Antibody edits against an integrase arm-type DNA-binding domain

An arginine sits near the end of a target helix, followed by a pair of asparagines, offering both hydrogen-bonding groups and a long hydrocarbon stem. The target is an integrase arm-type DNA-binding domain-containing protein from Campylobacterales. Every structure and binding effect described here is computed, not measured.

Target sequence: MPRVVTPLNTKQIEALKPQEKAYTKADGNGLQLLIKPNGSKLWEFIYKSPTYPNKRRKTSFGTFPNTTLKTARNKRTEYITKIRNNIDPLDEKQEAKLLNPNYAIEPH

Starting antibody Fv: VH: QVQLVQSGAEVKKPGASVKVSCKASGYTFTRYAIHWVRQAPGQGLEWMGNINLKNGKTNYAEKFKNRVTMTRDTSISTAYMELSRLRSDDTAVYYCARNGSDTAFAYWGQGTLVTVSS VL: DIVMTQSPLSLPVTPGEPASISCRSSQNLLDNDGLSFLEWYLQKPGQSPQLLIYKVSDRASGVPDRFSGSGSGTDFTLKISRVEAEDVGVYYCFQQSPPGYTFGQGTKVEIK

In silico complex, binder last:
Amino acid sequence: MPRVVTPLNTKQIEALKPQEKAYTKADGNGLQLLIKPNGSKLWEFIYKSPTYPNKRRKTSFGTFPNTTLKTARNKRTEYITKIRNNIDPLDEKQEAKLLNPNYAIEPH
Amino acid sequence: QVQLVQSGAEVKKPGASVKVSCKASGYTFTRYAIHWVRQAPGQGLEWMGNINLKNGKTNYAEKFKNRVTMTRDTSISTAYMELSRLRSDDTAVYYCARNGSDTAFAYWGQGTLVTVSS
Amino acid sequence: DIVMTQSPLSLPVTPGEPASISCRSSQNLLDNDGLSFLEWYLQKPGQSPQLLIYKVSDRASGVPDRFSGSGSGTDFTLKISRVEAEDVGVYYCFQQSPPGYTFGQGTKVEIK
């Protein structure tokens, strides 16, 4: 059985204090918060790429509180949906921007 | 103007194989996956599998995984679904569909009728 | 496999009246983020299916606001506030939660 991760809440995130070394707190399904020694709190998303076998990719969704817990979770949902559809979300967005400088929002 | 255009109807005998094509246009072919969904006459929709068009990796529904092969040719923006050892209950319309940003089936081909009869 | 069960399977409706279609999943579709990847598709007579609703309640582009989706967990509903003649066809619920992709049996909506 996969380990069940207890989701974070905003009060818990606000209470996290920097330590001598960076550390992480998981929100589940690949989303975690990185707490840096300087006090910065960075949203990270880690996933297995459907395009590059045996490769785990990591990306940032921005820093708390500019990127809220809700916003980070919504970005996780978008990425998970693409992965479920057998697509690497980082390659899709980069390729779209390079091929079409007037890139528009992809229809749902 | 995303379009998915499928090959024409086929009539097959039991034990044969069929290969249906799905030609994509109006977008960058390798940015998306293609799903295959079938519908027997008077019946509901049934997911068969999908394919990553950049690397060719497939995920098959368990029911079909020993009989289906999904491939693509990126040079002509075309996906293929081949179903082997056909039986009469494989008579169906076979659809290709492309995912959207948040959805499995944002655009659909017109469907391909495959009739399997003795 | 997650089994999706629709009711009713046949729904005769009068134009201008509301209609409601139920979809029940054999497993809870609610993920840890409080989201369910449940979609509704309409297949009009002689046509390929088309997306109506995704993520339970979000309307796809171009879908009229008389269509609405709701529900959570195992119980989901598609509502049409005022049925029009163009709404006839077969409605399917669909889920894309692990371990796979499954459709409901379909609900045939007819004008009567």
């Amino acid at each position: 059985m996969p380990r069940v991760v207890t989701p974070l809440n905003t009060k818990q995130i606000e209470a996290l204090k920097p330590q001598e070394k960076a550390y992480t707190k998981a929100d589940g399904n690949g989303l975690q918060l990185l707490i840096k020694p300087n006090g910065s709190k960075l949203w990270e998303f880690i996933y297995k790429s459907p395009t590059y076998p045996n490769k785990r990719r990591k990306t940032s969704f921005g820093t708390f509180p500019n990127t809220t817990l809700k916003t980070a979770r919504n970005k996780r949902t978008e990425y998970i949906t693409k992965i479920r559809n057998n697509i690497d979300p980082l390659d899709e967005k980069q390729e779209a921007k390079l091929l079409n400088p007037n890139y528009a929002i992809e229809p749902h | 103007q995303v379009q998915l255009v499928q090959s024409g109807a086929e009539v097959k005998k039991p034990g044969a194989s069929v290969k249906v094509s799905c030609k994509a246009s109006g977008y960058t072919f390798t940015r998306y996956a293609i799903h295959w969904v079938r519908q027997a006459p008077g019946q509901g929709l049934e997911w068969m599998g999908n394919i990553n068009l950049k690397n060719g990796k497939t995920n098959y529904a368990e029911k079909f995984k020993n009989r289906v092969t999904m491939t693509r040719d990126t040079s002509i923006s075309t996906a293929y679904m081949e179903l082997s050892r056909l039986r009469s209950d494989d008579t169906a319309v076979y659809y290709c569909a492309r995912n959207g940003s948040d959805t499995a089936f944002a655009y659909w081909g017109q469907g391909t009728l495959v009739t399997v009869s003795s | 496999d997650i089994v999706m069960t629709q009711s009713p399977l046949s729904l005769p409706v009068t134009p201008g009246e509301p209609a409601s279609i139920s979809c029940r999943s054999s497993q809870n579709l609610l993920d840890n983020d409080g989201l369910s990847f449940l979609e509704w598709y309409l297949q009009k007579p002689g046509q390929s299916p088309q997306l109506l609703i995704y993520k339970v309640s979000d309307r796809a582009s171009g879908v009229p606001d008389r269509f609405s989706g709701s529900g959570s967990g195992t119980d989901f509903t598609l509502k049409i506030s005022r049925v029009e003649a163009e709404d006839v066809g077969v409605y399917y619920c669909f889920q894309q939660s692990p371990p796979g992709y499954t459709f409901g049996q379909g609900t045939k909506v007819e004008i009567k």

Numbering is sequential along each chain. Antibody residues are marked heavy-chain or light-chain, and all others belong to the target. The starting Fv, which has no reliably modelled placement, is the current lead.

Design 1. Heavy-chain tyrosine 32 goes to phenylalanine, light-chain aspartate 33 to proline and light-chain phenylalanine 37 to glutamate, all in CDR1 loops without dependable contacts. Computed binding goes down. The placement stays uncertain, leaving the loss unexplained.

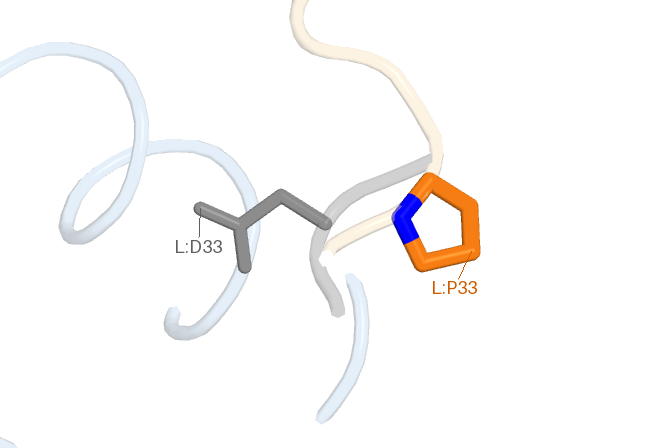
Light-chain aspartate 33 to proline, superposed, with the old side chain gray, the new orange and no target residues (otherwise blue) near enough to draw. In every panel, a dashed line is a polar contact in that particular model; some don't hold up in repeat predictions, and the text doesn't count them.

Design 2. Heavy-chain alanine 33 to isoleucine and threonine 58 to phenylalanine add hydrophobic bulk to CDR-H1 and CDR-H2, where contacts are undefined. The pair comes out behind in the prediction, and no clear pose emerges.

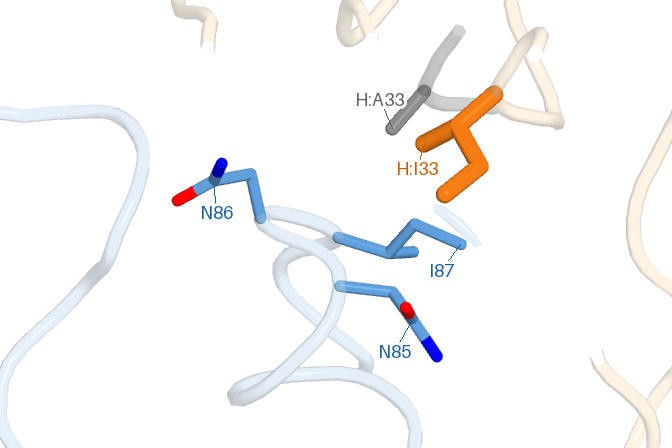
Heavy-chain alanine 33 to isoleucine, with Asn85, Asn86 and Ile87.

Design 3. Heavy-chain alanine 33 to serine and, in CDR-H3, serine 101 to asparagine put polar groups at positions without known partners. The modelled interaction gets weaker, again with no trustworthy contacts to explain it.

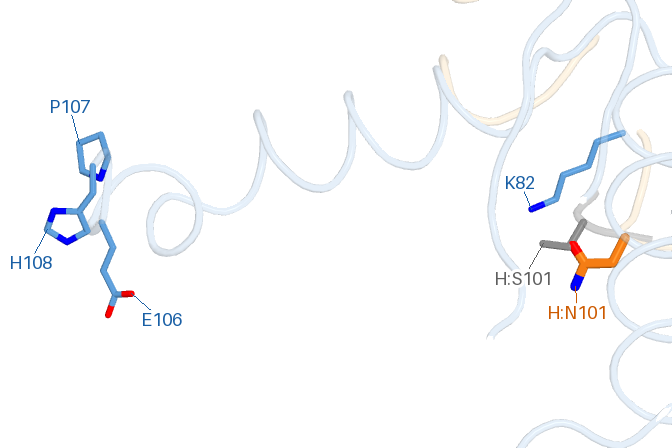
Heavy-chain serine 101 to asparagine, with Lys82, Glu106, Pro107 and His108.

Design 4. Heavy-chain asparagine 50 goes to threonine in CDR-H2, and light-chain glutamine 96 to lysine in CDR-L3; neither has an established contact. This is predicted to impair binding. The docking remains unresolved.

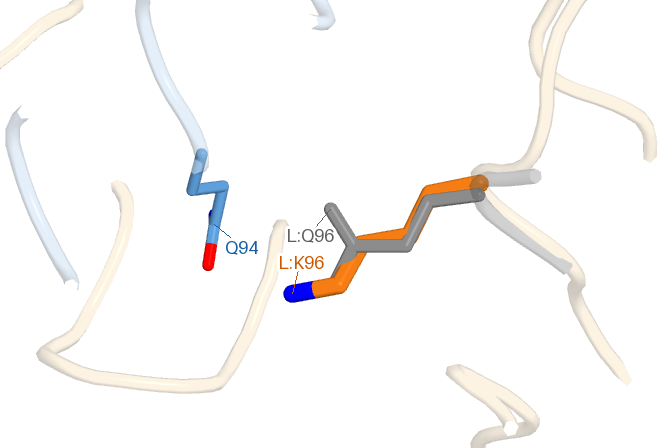
Light-chain glutamine 96 to lysine, superposed, with Gln94.

Design 5. Heavy-chain asparagine 52 to tyrosine and light-chain asparagine 32 to glutamine enlarge residues whose partners are undefined. Computed binding falls, and the uncertain geometry offers no reason.

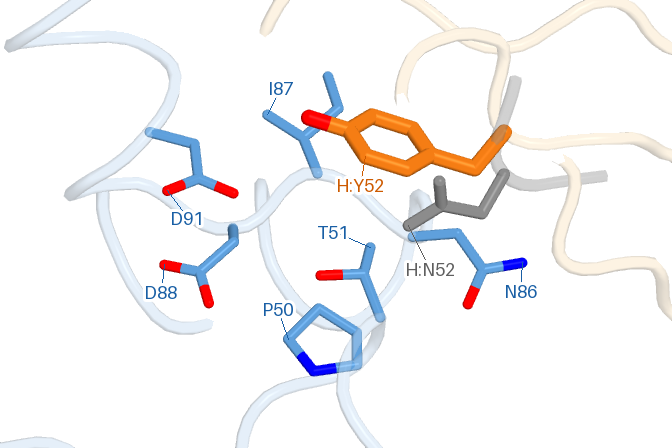
Heavy-chain asparagine 52 to tyrosine, with Pro50, Thr51 and Asn86.

Design 6. Heavy-chain threonine 30 goes to glutamate and serine 101 to threonine, both still lacking assigned contacts. Predicted binding hardly moves. The pose is still unsettled, and the starting Fv remains the current lead.

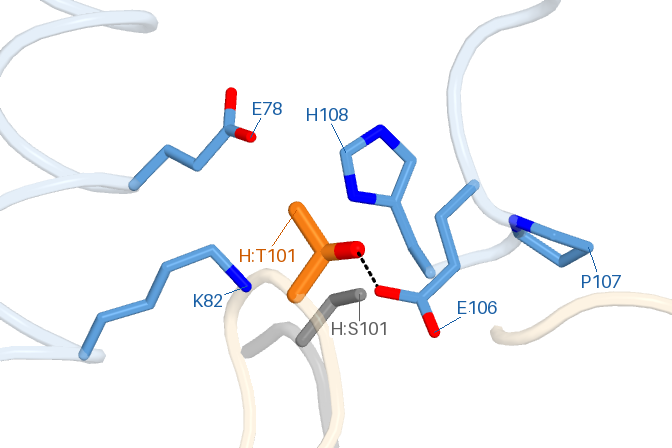
Heavy-chain serine 101 to threonine, with Glu78, Lys82 and Glu106.

Design 7. Heavy-chain arginine 31 to serine shortens a charged CDR-H1 residue with no reliable partner. The edit is predicted to strengthen binding, and this becomes the current lead. A credible pose appears, with heavy-chain Ser31 against Glu95. Arginine would complement that acid's charge, so the benefit may lie in fit, with the smaller residue allowing a closer approach.

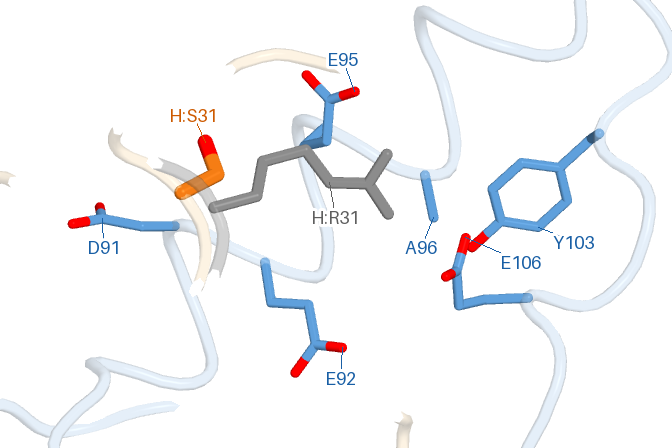
Heavy-chain arginine 31 to serine, with Asp91, Glu92 and Glu95.

Design 8. Heavy-chain lysine 57, whose backbone hydrogen-bonds to Asn86, goes to asparagine. Light-chain glutamine 96, which hydrogen-bonds to Asn85, goes to leucine. The modelled interaction gets stronger, and both edits carry forward. Heavy-chain Asn57 keeps the backbone bond, while light-chain Leu96 lies against Arg84 and bonds to it through its backbone. Heavy-chain Tyr32 also bonds to Glu92, and light-chain Phe37 reaches Ile80. Leucine plausibly suits the arginine's stem, though neither edit is isolated.

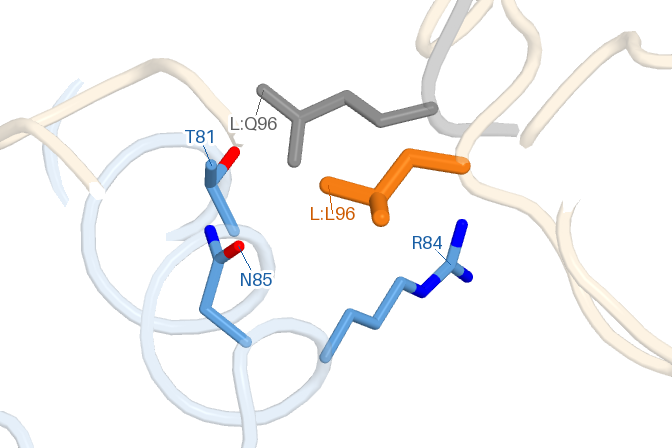
Light-chain glutamine 96 to leucine, with Thr81, Arg84 and Asn85.

Design 9. Light-chain leucine 35, resting on Thr77, goes to isoleucine, and light-chain proline 98, resting on Arg84, goes to glutamine. Computed binding stays level, so the current lead stands. The isoleucine still covers Thr77, but the glutamine makes no lasting contact. Light-chain Ser97 now bonds to Arg84 through its backbone instead of its side chain, which may compensate.

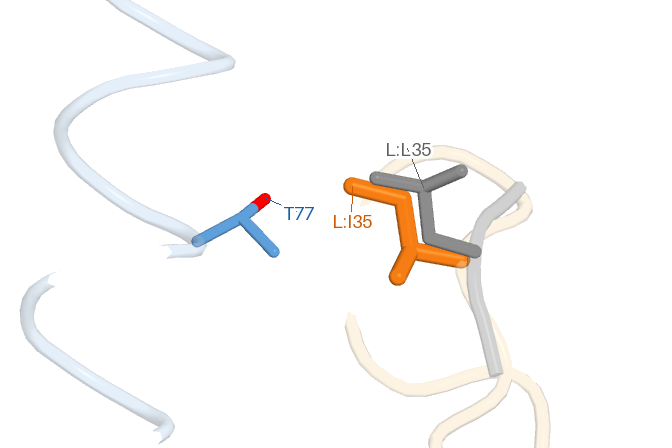
Light-chain leucine 35 to isoleucine, with Thr77.

Design 10. Heavy-chain asparagine 52 goes to aspartate, and light-chain asparagine 32 to leucine. The former hydrogen-bonds to Thr51 and the Asn86 backbone, and the latter touches Asn29. The design comes out far behind in the prediction and loses its defined pose. Aspartate cannot donate a hydrogen bond to a backbone carbonyl as asparagine can, a possible cause, although the leucine may contribute.

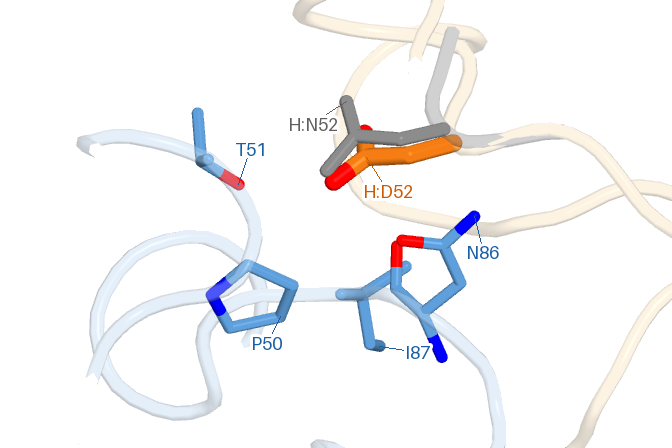
Heavy-chain asparagine 52 to aspartate, superposed, with Pro50, Thr51 and Asn86.

Design 11. In CDR-L1, light-chain aspartate 31 goes to leucine, glycine 34 to serine and phenylalanine 37 to leucine. The aspartate hydrogen-bonds to Asn29, the glycine has no regular partner, and the phenylalanine spans Thr77, Ile80, Thr81 and Arg84. Computed binding goes up, making this the current lead. Light-chain Leu31 now covers Thr77 and Ile80, light-chain Leu37 keeps Thr81 and Arg84, and the serine stays free. Heavy-chain Ser101 trades its bond to the Glu106 backbone for one from its own backbone to Lys82, and heavy-chain Tyr32 leaves Glu92. Sharing this partly nonpolar helix face between leucines may give a better fit.

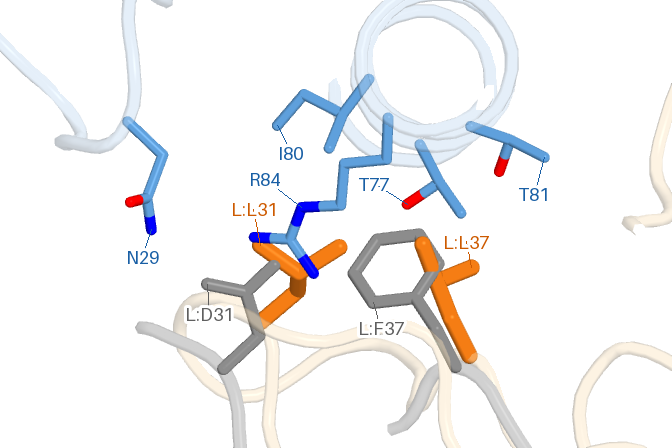
Light-chain phenylalanine 37 to leucine and aspartate 31 to leucine, with Asn29, Thr77, Ile80, Thr81 and Arg84.

Design 12. Heavy-chain serine 101, backbone-bonded to Lys82, goes to asparagine. Light-chain serine 97, hydrogen-bonded to Arg84, and light-chain proline 99, without a steady partner, both go to leucine. The modelled interaction gets much weaker. The Fv docks differently: the asparagine has no stable contact, light-chain Leu97 only grazes Asn29 and Ile80, and light-chain Leu99 meets Lys48. Losing the serine hydroxyl or the proline's rigidity may unseat CDR-L3.

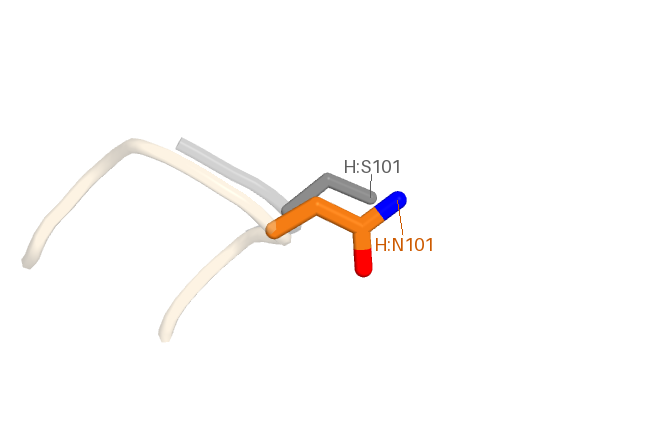
Heavy-chain serine 101 to asparagine, superposed, with no target residue near enough to draw.

Design 13. Heavy-chain serine 101, with its backbone bond to Lys82, goes to asparagine alone. Predicted binding is about the same, and the edit is not kept. The Lys82 bond survives, as it needs no particular side chain, and a new bond to the Glu106 backbone brings no evident gain. This points to the light-chain edits as the problem in design 12.

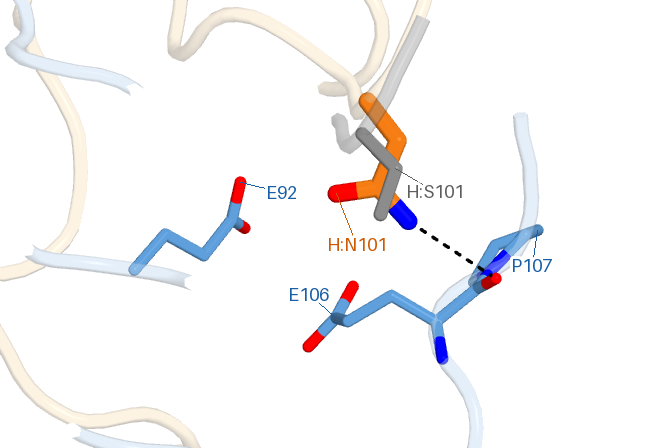
Heavy-chain serine 101 to asparagine, with Glu92, Glu106 and Pro107.

Design 14. Heavy-chain asparagine 55, which hydrogen-bonds to the backbone of Pro50 and Thr51, goes to serine. Light-chain proline 99, which lacks contacts, goes to leucine, as does light-chain tyrosine 101, which lies along Arg84 and bonds to its backbone. The set is predicted to weaken binding sharply. The serine touches Thr51 without those bonds, light-chain Leu99 stays free, light-chain Leu101 only brushes Arg84, and light-chain Ser97 loses its Arg84 bond. New contacts, including a salt bridge from heavy-chain Asp102 to Lys82, apparently cannot offset loosening both patches.

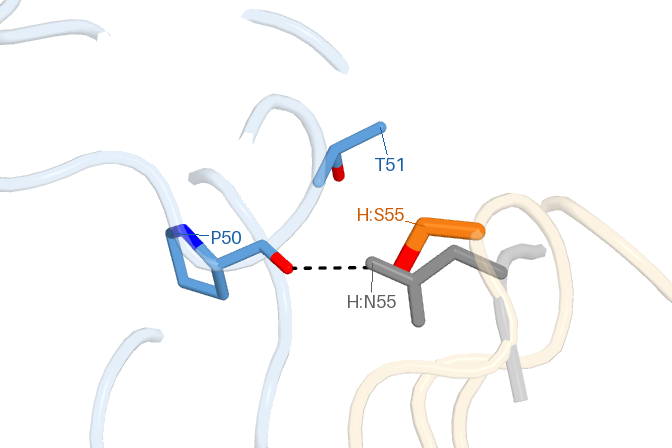
Heavy-chain asparagine 55 to serine, with Pro50 and Thr51.

Design 15. Heavy-chain alanine 33, which skims Asn85, Asn86 and Ile87, goes to serine. Heavy-chain asparagine 55, bonded to the Pro50–Thr51 backbone, also goes to serine, and the non-contacting light-chain proline 99 to leucine. Computed binding drops steeply, and no dependable pose remains. Serine may be too short to replace the asparagine's bonds, but the blame cannot be divided.

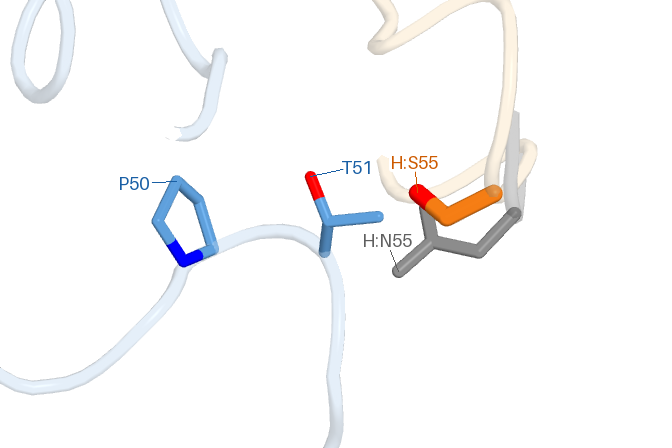
Heavy-chain asparagine 55 to serine, superposed, with Pro50 and Thr51.

Design 16. Light-chain proline 98, against Arg84, goes to glutamine, and its contact-free neighbor, proline 99, to leucine. The pair is predicted to impair binding. Neither new residue holds a contact, and light-chain Leu31 and Leu37 slip off Ile80 and Arg84 respectively. Since the glutamine is tolerated in design 9, light-chain Pro99 may matter for loop shape, though it is never edited alone.

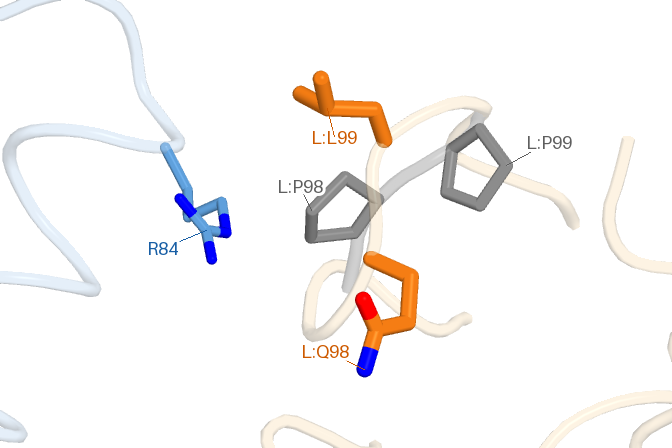
Light-chain proline 98 to glutamine and proline 99 to leucine, with Arg84.

Design 11 is the overall best, carrying the edits of designs 7, 8 and 11. It comes out far ahead of the start in the prediction, with a moderately confident interface.

Final Fv: VH: QVQLVQSGAEVKKPGASVKVSCKASGYTFTSYAIHWVRQAPGQGLEWMGNINLKNGNTNYAEKFKNRVTMTRDTSISTAYMELSRLRSDDTAVYYCARNGSDTAFAYWGQGTLVTVSS VL: DIVMTQSPLSLPVTPGEPASISCRSSQNLLLNDSLSLLEWYLQKPGQSPQLLIYKVSDRASGVPDRFSGSGSGTDFTLKISRVEAEDVGVYYCFQLSPPGYTFGQGTKVEIK

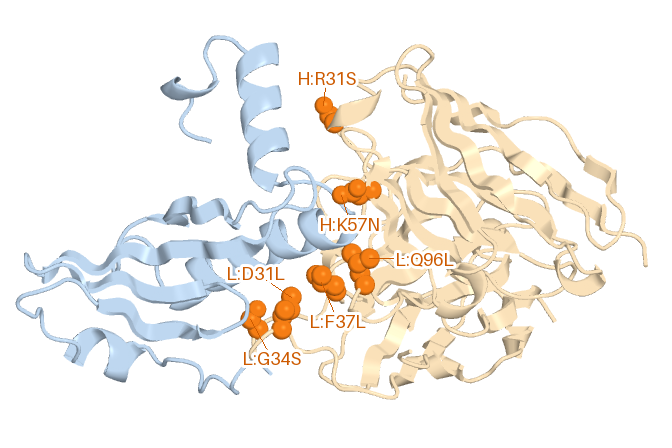
The final complex, with the target pale blue, the antibody pale orange and side chains differing from the start as orange spheres.

The predictions favor enclosing Arg84 with light-chain Leu37, Leu96, Pro98 and Tyr101, supported by hydrogen bonds from light-chain Ser97 and the tyrosine. The adjoining helix face of Thr77, Ile80 and Thr81 suits aliphatic side chains at light-chain positions 31, 35 and 37.

On the heavy-chain side, they favor neutral hydrogen bonders: heavy-chain His35 at Asn85, heavy-chain Asn50 at Asn86, and heavy-chain Asn52 and Asn55 along the Pro50–Thr51 loop. Heavy-chain Lys54 pairs with Asp91, and a small serine at heavy-chain position 31 bonds to Glu95, where arginine fares worse.

Edits to avoid, on evidence from combinations only, are replacing heavy-chain Asn52 or Asn55, removing the hydrogen bonders at light-chain positions 97 and 101, and putting leucine in place of light-chain Pro99.